Side-chain substitutions in an antibody Fv directed at a fatty-acid binding domain protein

The target is the cytosolic fatty-acid binding proteins domain-containing protein of Didymodactylos carnosus.

Target sequence: MASSRDSEVEKLKGTWDYIDGENFDDFMKELVEFNETRADGAEVKGTITFSNGRWVHKAVDKDGKVAMVERYIDEKGQQQVVMTCGKVTAKRWYKRV

Starting Fv, numbered sequentially along each chain: VH: QVQLKQSGAELMKPGASVKISCKATGYTFTNYYMEWVKQRPGHGLEWIGEINPRRGRTNYNEKFKGKATLTADTSSNTAYMQLSSLTSEDSAVYYCAREEIDPDNPFQYGGLYFWGQGTSVTVSS VL: DIQLTQSPASLSASVGETVTITCRASGNEDLFIAWYQQKQGKSPQLLVYNIDNLADGVPSRFSGSGSGTQYSLKINSLQPEDFGNYYCQHYDFSSITFGGGTKLELK

Computed backbone of the complex, before any changes:
């Protein structure tokens, strides 16, 4: 799965304490509808890619709508988790312990 | 403080129908599927089906098609299950439970973390 | 439809022992397996989801593992509160299936 240069992905691992988040309820509203229109079981898992310090998991429903989760370490050393479904974006962020 | 509060125990006669409720508080009711589970004494847990409360869409275990009917009322944040044509085989505790999605990985099924307290249905002659 | 065969159906153990409960699936890899504990007269409680992720508030003496058709729940150093029934559960995006259960009794 990960290449030898995925040492940046290894920085996402470990123990993280939740700090805060925003817009999660609106994201869940979109996700529930996305799950009604998902492609068959083989496509439900989506694809995971690693580049430029970002872990990206992407799935597509049968109408071409995208749901996506991105994880990266920001300039403060916090893990950012950005969740998108359609036009709605939510975030959660964490500090390393 | 997510809570699922179910209606009280029911004593029913064979051939009757019963409707049990599951009132949700502490979260946005229409953002999560609601699952229903049967537990007969000595028989473990059986999944009955699920409902999307916003759209009313249901998905049933084939074993319970024709027996159970799931509905939801978004104005009262309450899910319902109706059991028809009751027999002694329907005597059980029935649970509602909310489907979990991992808040940090929305593609990850999170199991059933929040459960109602159960509703006992007893069918007697 | 995936069928789950849970074993043993019952077992007796003492406080401090380590026990393992297994769940065998009738087919497929990459199963979404969860484990539940149910104490007498109470609702089930989620212990593990997606094979090996501990649910919120579950003590670290519980662990899940497995792949393919074989999955296990391990309980290290049993405590008095661990006695009760245990169920595995499969999820495949269209249905939920439970194993037959394992009753864990104090010896």
């Amino acid at each position: 799965m990960a290449s030898s240069r995925d040492s940046e992905v290894e920085k996402l691992k470990g123990t993280w304490d939740y700090i805060d988040g925003e817009n999660f309820d609106d994201f869940m509203k979109e996700l529930v509808e996305f799950n009604e229109t998902r492609a068959d079981g083989a496509e439900v898992k989506g694809t995971i890619t690693f580049s430029n310090g970002r872990w990206v998991h992407k799935a597509v429903d049968k109408d071409g709508k995208v749901a996506m989760v991105e994880r990266y370490i920001d300039e403060k050393g916090q893990q950012q988790v950005v969740m998108t479904c359609g036009k709605v974006t939510a975030k959660r962020w964490y500090k390393r312990v | 403080q997510v809570q699922l509060k179910q209606s009280g125990a029911e004593l029913m006669k064979p051939g009757a129908s019963v409707k049990i409720s599951c009132k949700a508080t502490g979260y946005t009711f229409t953002n999560y599927y609601m699952e229903w589970v049967k537990q007969r004494p000595g028989h473990g847990l059986e999944w009955i089906g699920e409902i999307n409360p916003r759209r009313g869409r249901t998905n049933y275990n084939e074993k319970f098609k024709g027996k159970a009917t799931l509905t939801a009322d978004t104005s009262s944040n309450t899910a319902y299950m109706q059991l028809s044509s009751l027999t002694s085989e329907d005597s059980a505790v029935y649970y509602c439970a909310r489907e979990e999605i991992d808040p940090d990985n929305p593609f990850q099924y999170g199991g059933l973390y929040f459960w109602g307290q159960g509703t006992s249905v007893t069918v007697s002659s | 439809d995936i069928q789950l065969t849970q074993s043993p159906a019952s077992l007796s153990a003492s406080v401090g022992e380590t026990v393992t409960i297994t769940c065998r699936a009738s087919g497929n890899e990459d199963l979404f397996i969860a484990w539940y504990q149910q104490k007498q007269g109470k609702s089930p409680q989620l212990l593990v989801y997606n094979i090996d992720n501990l649910a919120d508030g579950v003590p670290s003496r519980f662990s899940g593992s497995g792949s393919g058709t074989q999955y296990s729940l391990k309980i290290n150093s049993l405590q008095p509160e661990d006695f009760g029934n245990y169920y595995c559960q499969h999820y495949d995006f269209s249905s939920i299936t439970f194993g037959g259960g394992t009753k864990l009794e104090l010896k």

All structures and outcomes here are computed, and none has been confirmed by experiment.

The first variant puts tyrosine in place of heavy-chain Pro106 and aspartate in place of heavy-chain Phe107. The proline rests against the target's Phe27, Leu31, Val69 and Met83, and the phenylalanine against its His57, Ala59 and Ala67 to Val69. In terms of predicted binding, the pair is a long step backward from the starting design, which remains the template. No reliable complex emerges. Added bulk and a charge probably suit this largely nonpolar surface poorly, though their effects cannot be separated.

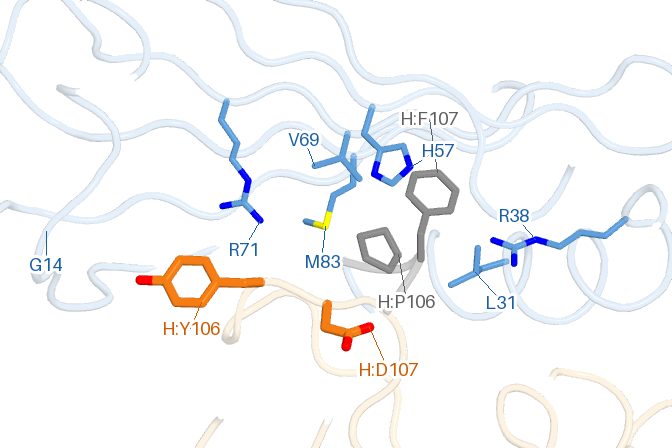
Heavy-chain Tyr106 and Asp107 laid onto the earlier pose near the target's Leu31, His57, Val69 and Met83, with old side chains gray, new ones orange and target residues blue. Each close-up shows one of several predicted models, with close polar atoms joined by dashes; the text follows the consensus of the predictions, so the two can differ.

Glutamine is tried in place of heavy-chain Arg57, which lies against the target's Glu36 and forms a salt bridge with it. With this substitution, contact with the target should weaken greatly, and the template stands. The variant cannot be placed with confidence. Glutamine can donate hydrogen bonds but is shorter and neutral, so the ion pair is probably what is missed.

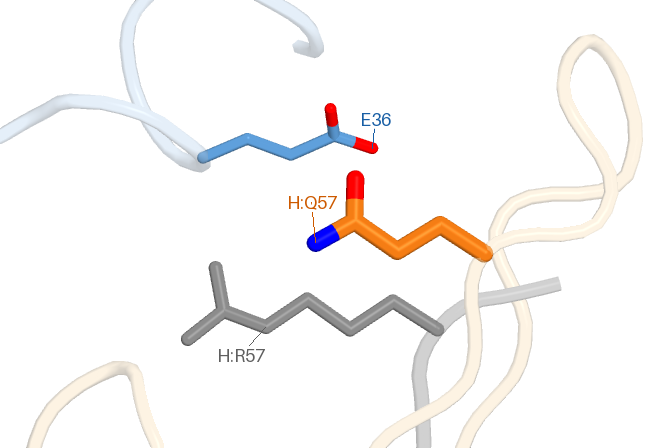
Glutamine in place of heavy-chain Arg57, with the target's Glu36.

Another variant has leucine in place of heavy-chain Asp104 and glycine in place of light-chain Asp30. Asp104 pairs with the target's Arg92, meets its Tyr94 through packing and a hydrogen bond, and bonds through the backbone to its Arg71; Asp30 has no lasting contact. The substitutions leave predicted affinity about the same and are not kept. Leucine retains only the packing on Tyr94, but heavy-chain Pro103 gains a backbone hydrogen bond to that tyrosine. Local rearrangement may offset the lost polar bonds.

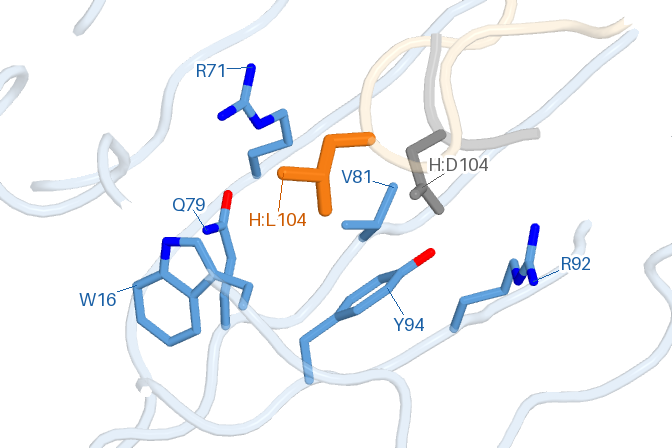
Leucine in place of heavy-chain Asp104, with the target's Arg71, Val81, Arg92 and Tyr94.

Methionine in place of heavy-chain Tyr33 is combined with tyrosine in place of heavy-chain Arg55 and glutamate in place of light-chain Asp30. Tyr33 hydrogen-bonds to the target's Glu36, and Arg55 pairs with its Glu33. Bearing these substitutions, the antibody is expected to bind with much the same strength, so the template is unchanged. Met33 and Glu30 make no stable contact, while Tyr55 lies against Glu36. Heavy-chain Arg54 also loses its salt bridge to Glu33, which suggests that ion pairs with this glutamate are replaceable.

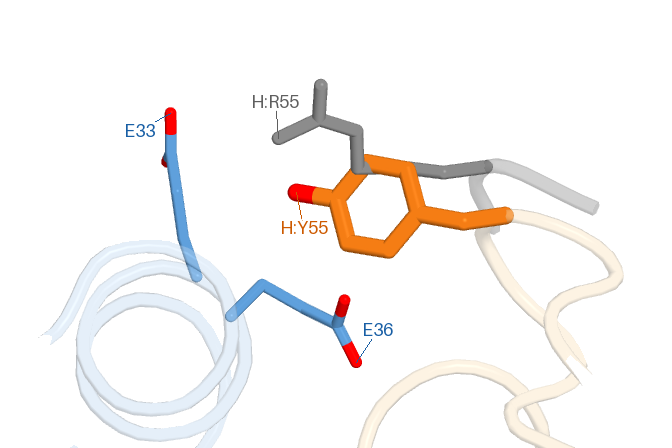
Tyrosine in place of heavy-chain Arg55, with the target's Glu33 and Glu36.

The next variant has valine in place of heavy-chain Ile101, isoleucine in place of heavy-chain Phe107 and threonine in place of light-chain Ser95. Ile101 touches the target's Met28 and Leu31, Phe107 covers the strand surface around its His57 and Val69, and Ser95 has no regular partner. For predicted binding, the set is an improvement, and it becomes the template. Val101 keeps only Met28, Ile107 touches the same residues as the ring did, and Thr95 stays uninvolved. Heavy-chain Asn105 now packs against the target's Trp55 and His57 and hydrogen-bonds to the histidine. Smaller side chains may let this third heavy-chain loop settle better.

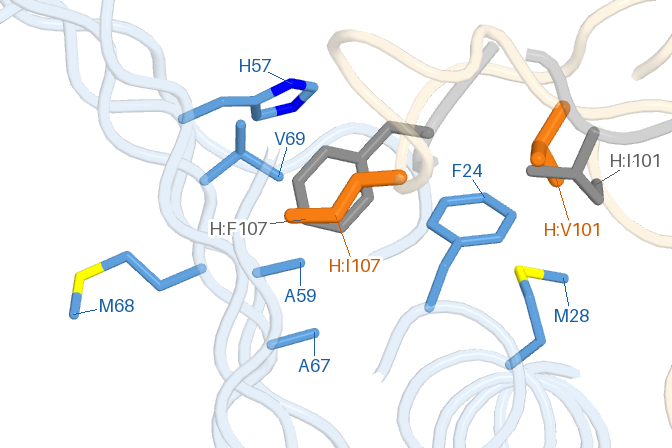
Heavy-chain Val101 and Ile107 in place of isoleucine and phenylalanine, with the target's Met28, His57, Ala67 and Val69.

Lysine is then put in place of heavy-chain Asn105, the residue against the target's Trp55 and His57. When it is introduced, contact with the target should weaken sharply, and the asparagine stays. The prediction yields no dependable pose. A long, positive side chain probably fits badly where a compact amide makes a hydrogen bond, particularly with the target's Arg71 nearby.

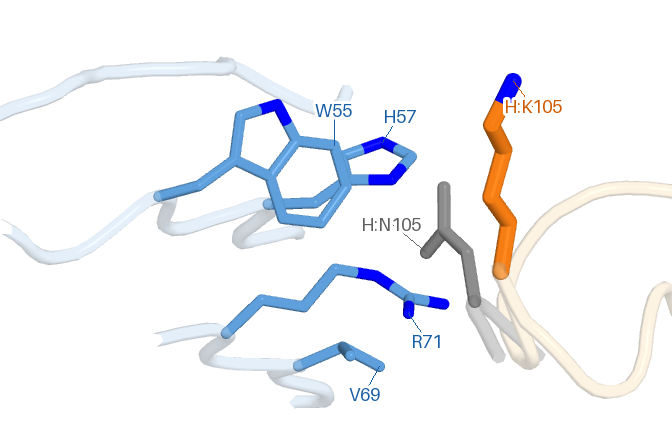
Lysine in place of heavy-chain Asn105, with the target's Trp55, His57 and Arg71.

Glycine in place of heavy-chain Asn105 is paired with tyrosine in place of heavy-chain Asn52, which touches and hydrogen-bonds to the target's Glu36. These substitutions severely compromise predicted affinity and are discarded. The binding geometry is again uncertain. Glycine removes the amide that meets the target's His57, and tyrosine may crowd Glu36; either or both could be responsible.

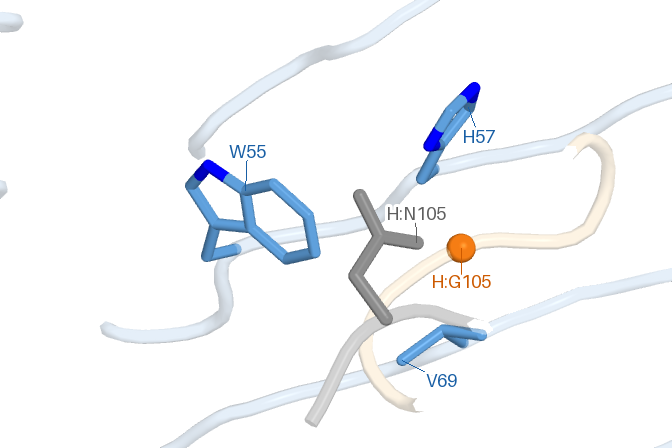
Glycine in place of heavy-chain Asn105, laid onto the earlier pose with the target's Trp55, His57 and Val69.

Histidine is tried in place of heavy-chain Tyr33, which in the current template lies against the target's Val32. Bearing it, the antibody is predicted to bind more strongly, and this variant becomes the template. His33 keeps Val32 and adds packing and a hydrogen bond with the target's Glu36. The smaller ring may place a donor more conveniently for the carboxylate, although contacts shift elsewhere too, including a new backbone hydrogen bond from heavy-chain Ile107 to the target's Arg38.

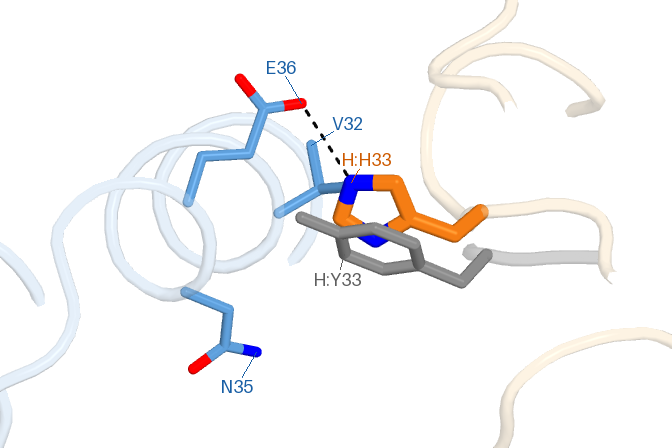
Histidine in place of heavy-chain Tyr33, with the target's Val32, Asn35 and Glu36.

Phenylalanine returns in place of heavy-chain Ile107, which has that bond to Arg38 and touches the target's His57, Lys58, Ala67 and Val69. In terms of modelled binding, this is a large step backward, and isoleucine is retained. The ring covers much the same surface, but the Arg38 bond disappears, as does the hydrogen bond between heavy-chain Asn105 and His57. The larger side chain may displace the loop, though other bonds form and the contacts explain the size of the loss only partly.

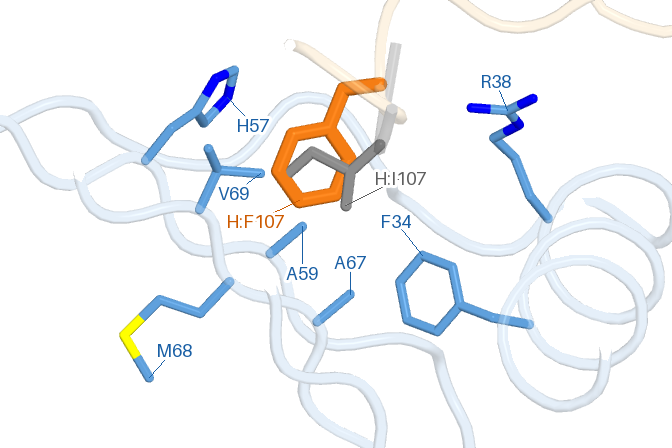
Phenylalanine in place of heavy-chain Ile107, with the target's Arg38, His57, Ala67 and Val69.

Lysine is put in place of heavy-chain Arg55, which lies against the target's Glu33 and pairs with its charge. Contact with the target should persist essentially unchanged, and the template keeps arginine. Lysine reproduces both the packing and the salt bridge, so the guanidinium group appears to offer nothing special here.

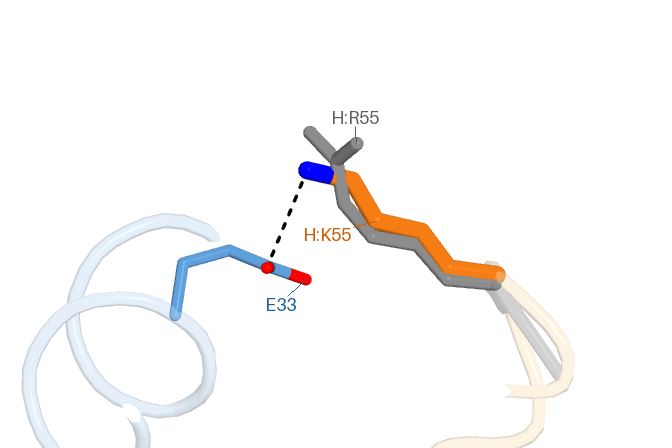
Lysine in place of heavy-chain Arg55, with the target's Glu33.

Alanine in place of the same heavy-chain Arg55 comes with serine in place of light-chain Asp92 and threonine in place of light-chain Phe93. Asp92 only grazes the target's Val44, while Phe93 rests on its Asn35, Arg38 and Val44. The substitutions spare predicted affinity without raising it and are not adopted. Ala55 loses contact, Ser92 brushes the target's Asp40, and Thr93 hydrogen-bonds to Asp40 and the backbone of Arg38. Polar bonds may stand in for aromatic packing, and the charge at heavy-chain position 55 again seems dispensable.

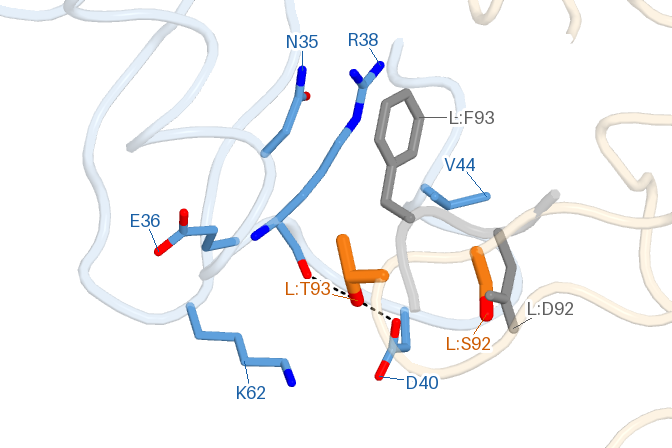
Light-chain Ser92 and Thr93 in place of aspartate and phenylalanine, with the target's Asn35, Arg38, Asp40 and Val44.

A further variant has tyrosine in place of both heavy-chain His33 and light-chain Phe32. The histidine meets the target's Val32 and Glu36, and the phenylalanine its Val44 and Lys45. Bearing both substitutions, the antibody is expected to bind more strongly, and it becomes the template. Heavy-chain Tyr33 keeps the packing without the hydrogen bond, and light-chain Tyr32 lies against Lys45. Only light-chain Tyr32 distinguishes this design from the template that preceded His33, so it is the likelier source of the gain, although its contacts do not show why.

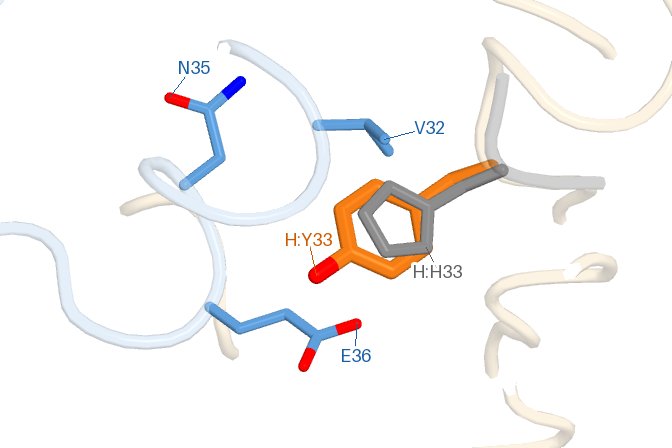
Tyrosine in place of heavy-chain His33, with the target's Val32, Asn35 and Glu36.

Phenylalanine is tried in place of heavy-chain Tyr32, which rests on the target's Met28. For predicted binding, it is neither a gain nor a loss, and tyrosine stays. The new ring meets Met28 as well, suggesting that the hydroxyl contributes little.

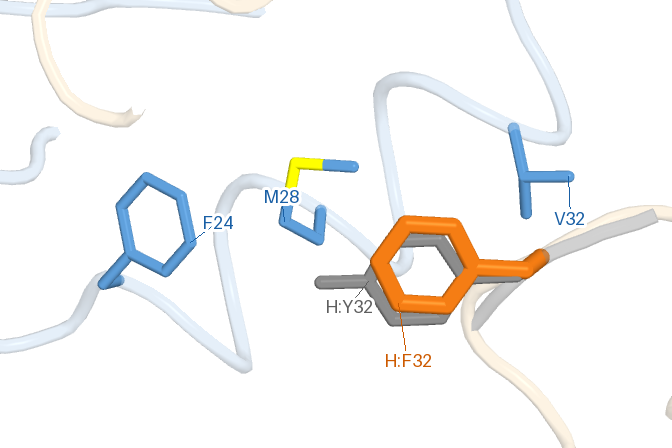
Phenylalanine in place of heavy-chain Tyr32, with the target's Phe24, Met28 and Val32.

Asparagine in place of heavy-chain Thr28 is combined with lysine in place of light-chain Glu29 and phenylalanine in place of light-chain Tyr32. The old residues respectively hydrogen-bond to the target's Asp25, graze its Ala42 and lie against its Lys45. With these substitutions, contact should weaken, and the template stands. Asn28 only skims Asp25, Lys29 has no stable partner, and Phe32 touches the target's Val44 and Lys45. The lost hydrogen bond, the reversed charge and the missing tyrosine hydroxyl could each contribute.

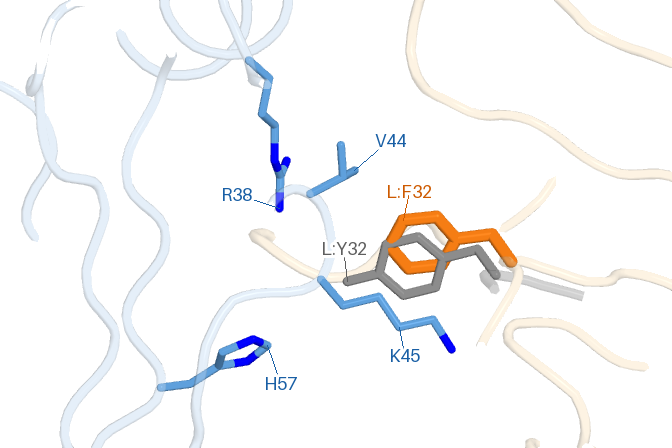
Phenylalanine in place of light-chain Tyr32, with the target's Arg38, Val44 and Lys45.

Histidine is put in place of light-chain Tyr32, the ring against the target's Lys45. The substitution compromises predicted affinity and is not kept. His32 scarcely reaches the lysine, probably because its smaller, more polar ring offers less surface to that long side chain.

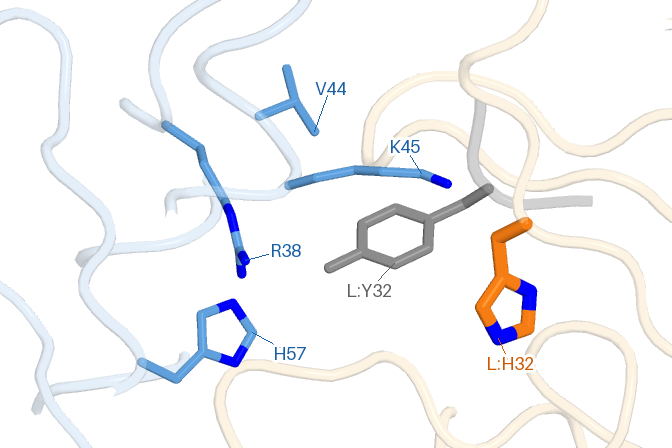
Histidine in place of light-chain Tyr32, with the target's Arg38, Val44 and Lys45.

The best design overall therefore differs from the start by heavy-chain Val101 and Ile107 and light-chain Tyr32 and Thr95. It is predicted to bind far better than the starting Fv, with a confidently modelled interface.

Final sequence: VH: QVQLKQSGAELMKPGASVKISCKATGYTFTNYYMEWVKQRPGHGLEWIGEINPRRGRTNYNEKFKGKATLTADTSSNTAYMQLSSLTSEDSAVYYCAREEVDPDNPIQYGGLYFWGQGTSVTVSS VL: DIQLTQSPASLSASVGETVTITCRASGNEDLYIAWYQQKQGKSPQLLVYNIDNLADGVPSRFSGSGSGTQYSLKINSLQPEDFGNYYCQHYDFSTITFGGGTKLELK

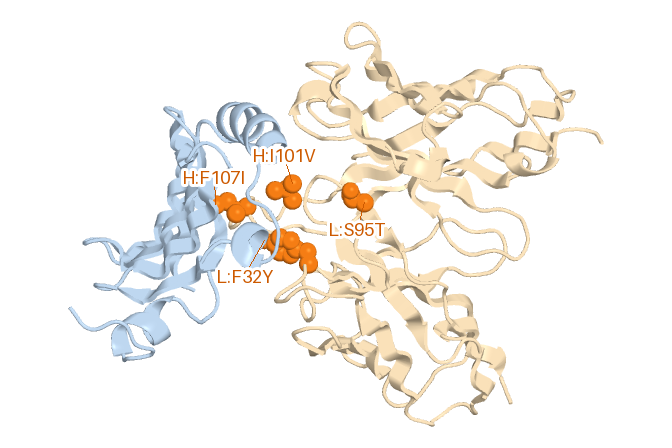
The whole final complex, with the target pale blue, the antibody pale orange and side chains that differ from the start as orange spheres.

For this target, the predictions favor a third heavy-chain loop with compact side chains. Val101 meets the target's Met28, Pro106 its Phe24, Phe27 and Met83, and Ile107 its His57 and Ala67 to Val69, while Asn105 supplies a neutral hydrogen-bonding group at its Trp55 and His57. Isoleucine over phenylalanine at 107 and asparagine over lysine at 105 are each supported by a single substitution. Variants with tyrosine and aspartate at 106 and 107, or with tyrosine at 52 and glycine at 105, also fare badly.

On the target's helical side, the predictions favor heavy-chain Arg57 paired with Glu36, and disfavor neutral glutamine there. Heavy-chain Asn52 and a tyrosine or histidine at 33 meet the same glutamate, and Thr28 is worth keeping beside the target's Asp25. At the target's Lys45, they favor light-chain Tyr32 over histidine and probably over phenylalanine. Heavy-chain positions 32, 55 and 104 and light-chain positions 30, 92 and 93 appear more forgiving, though most were varied only in combination.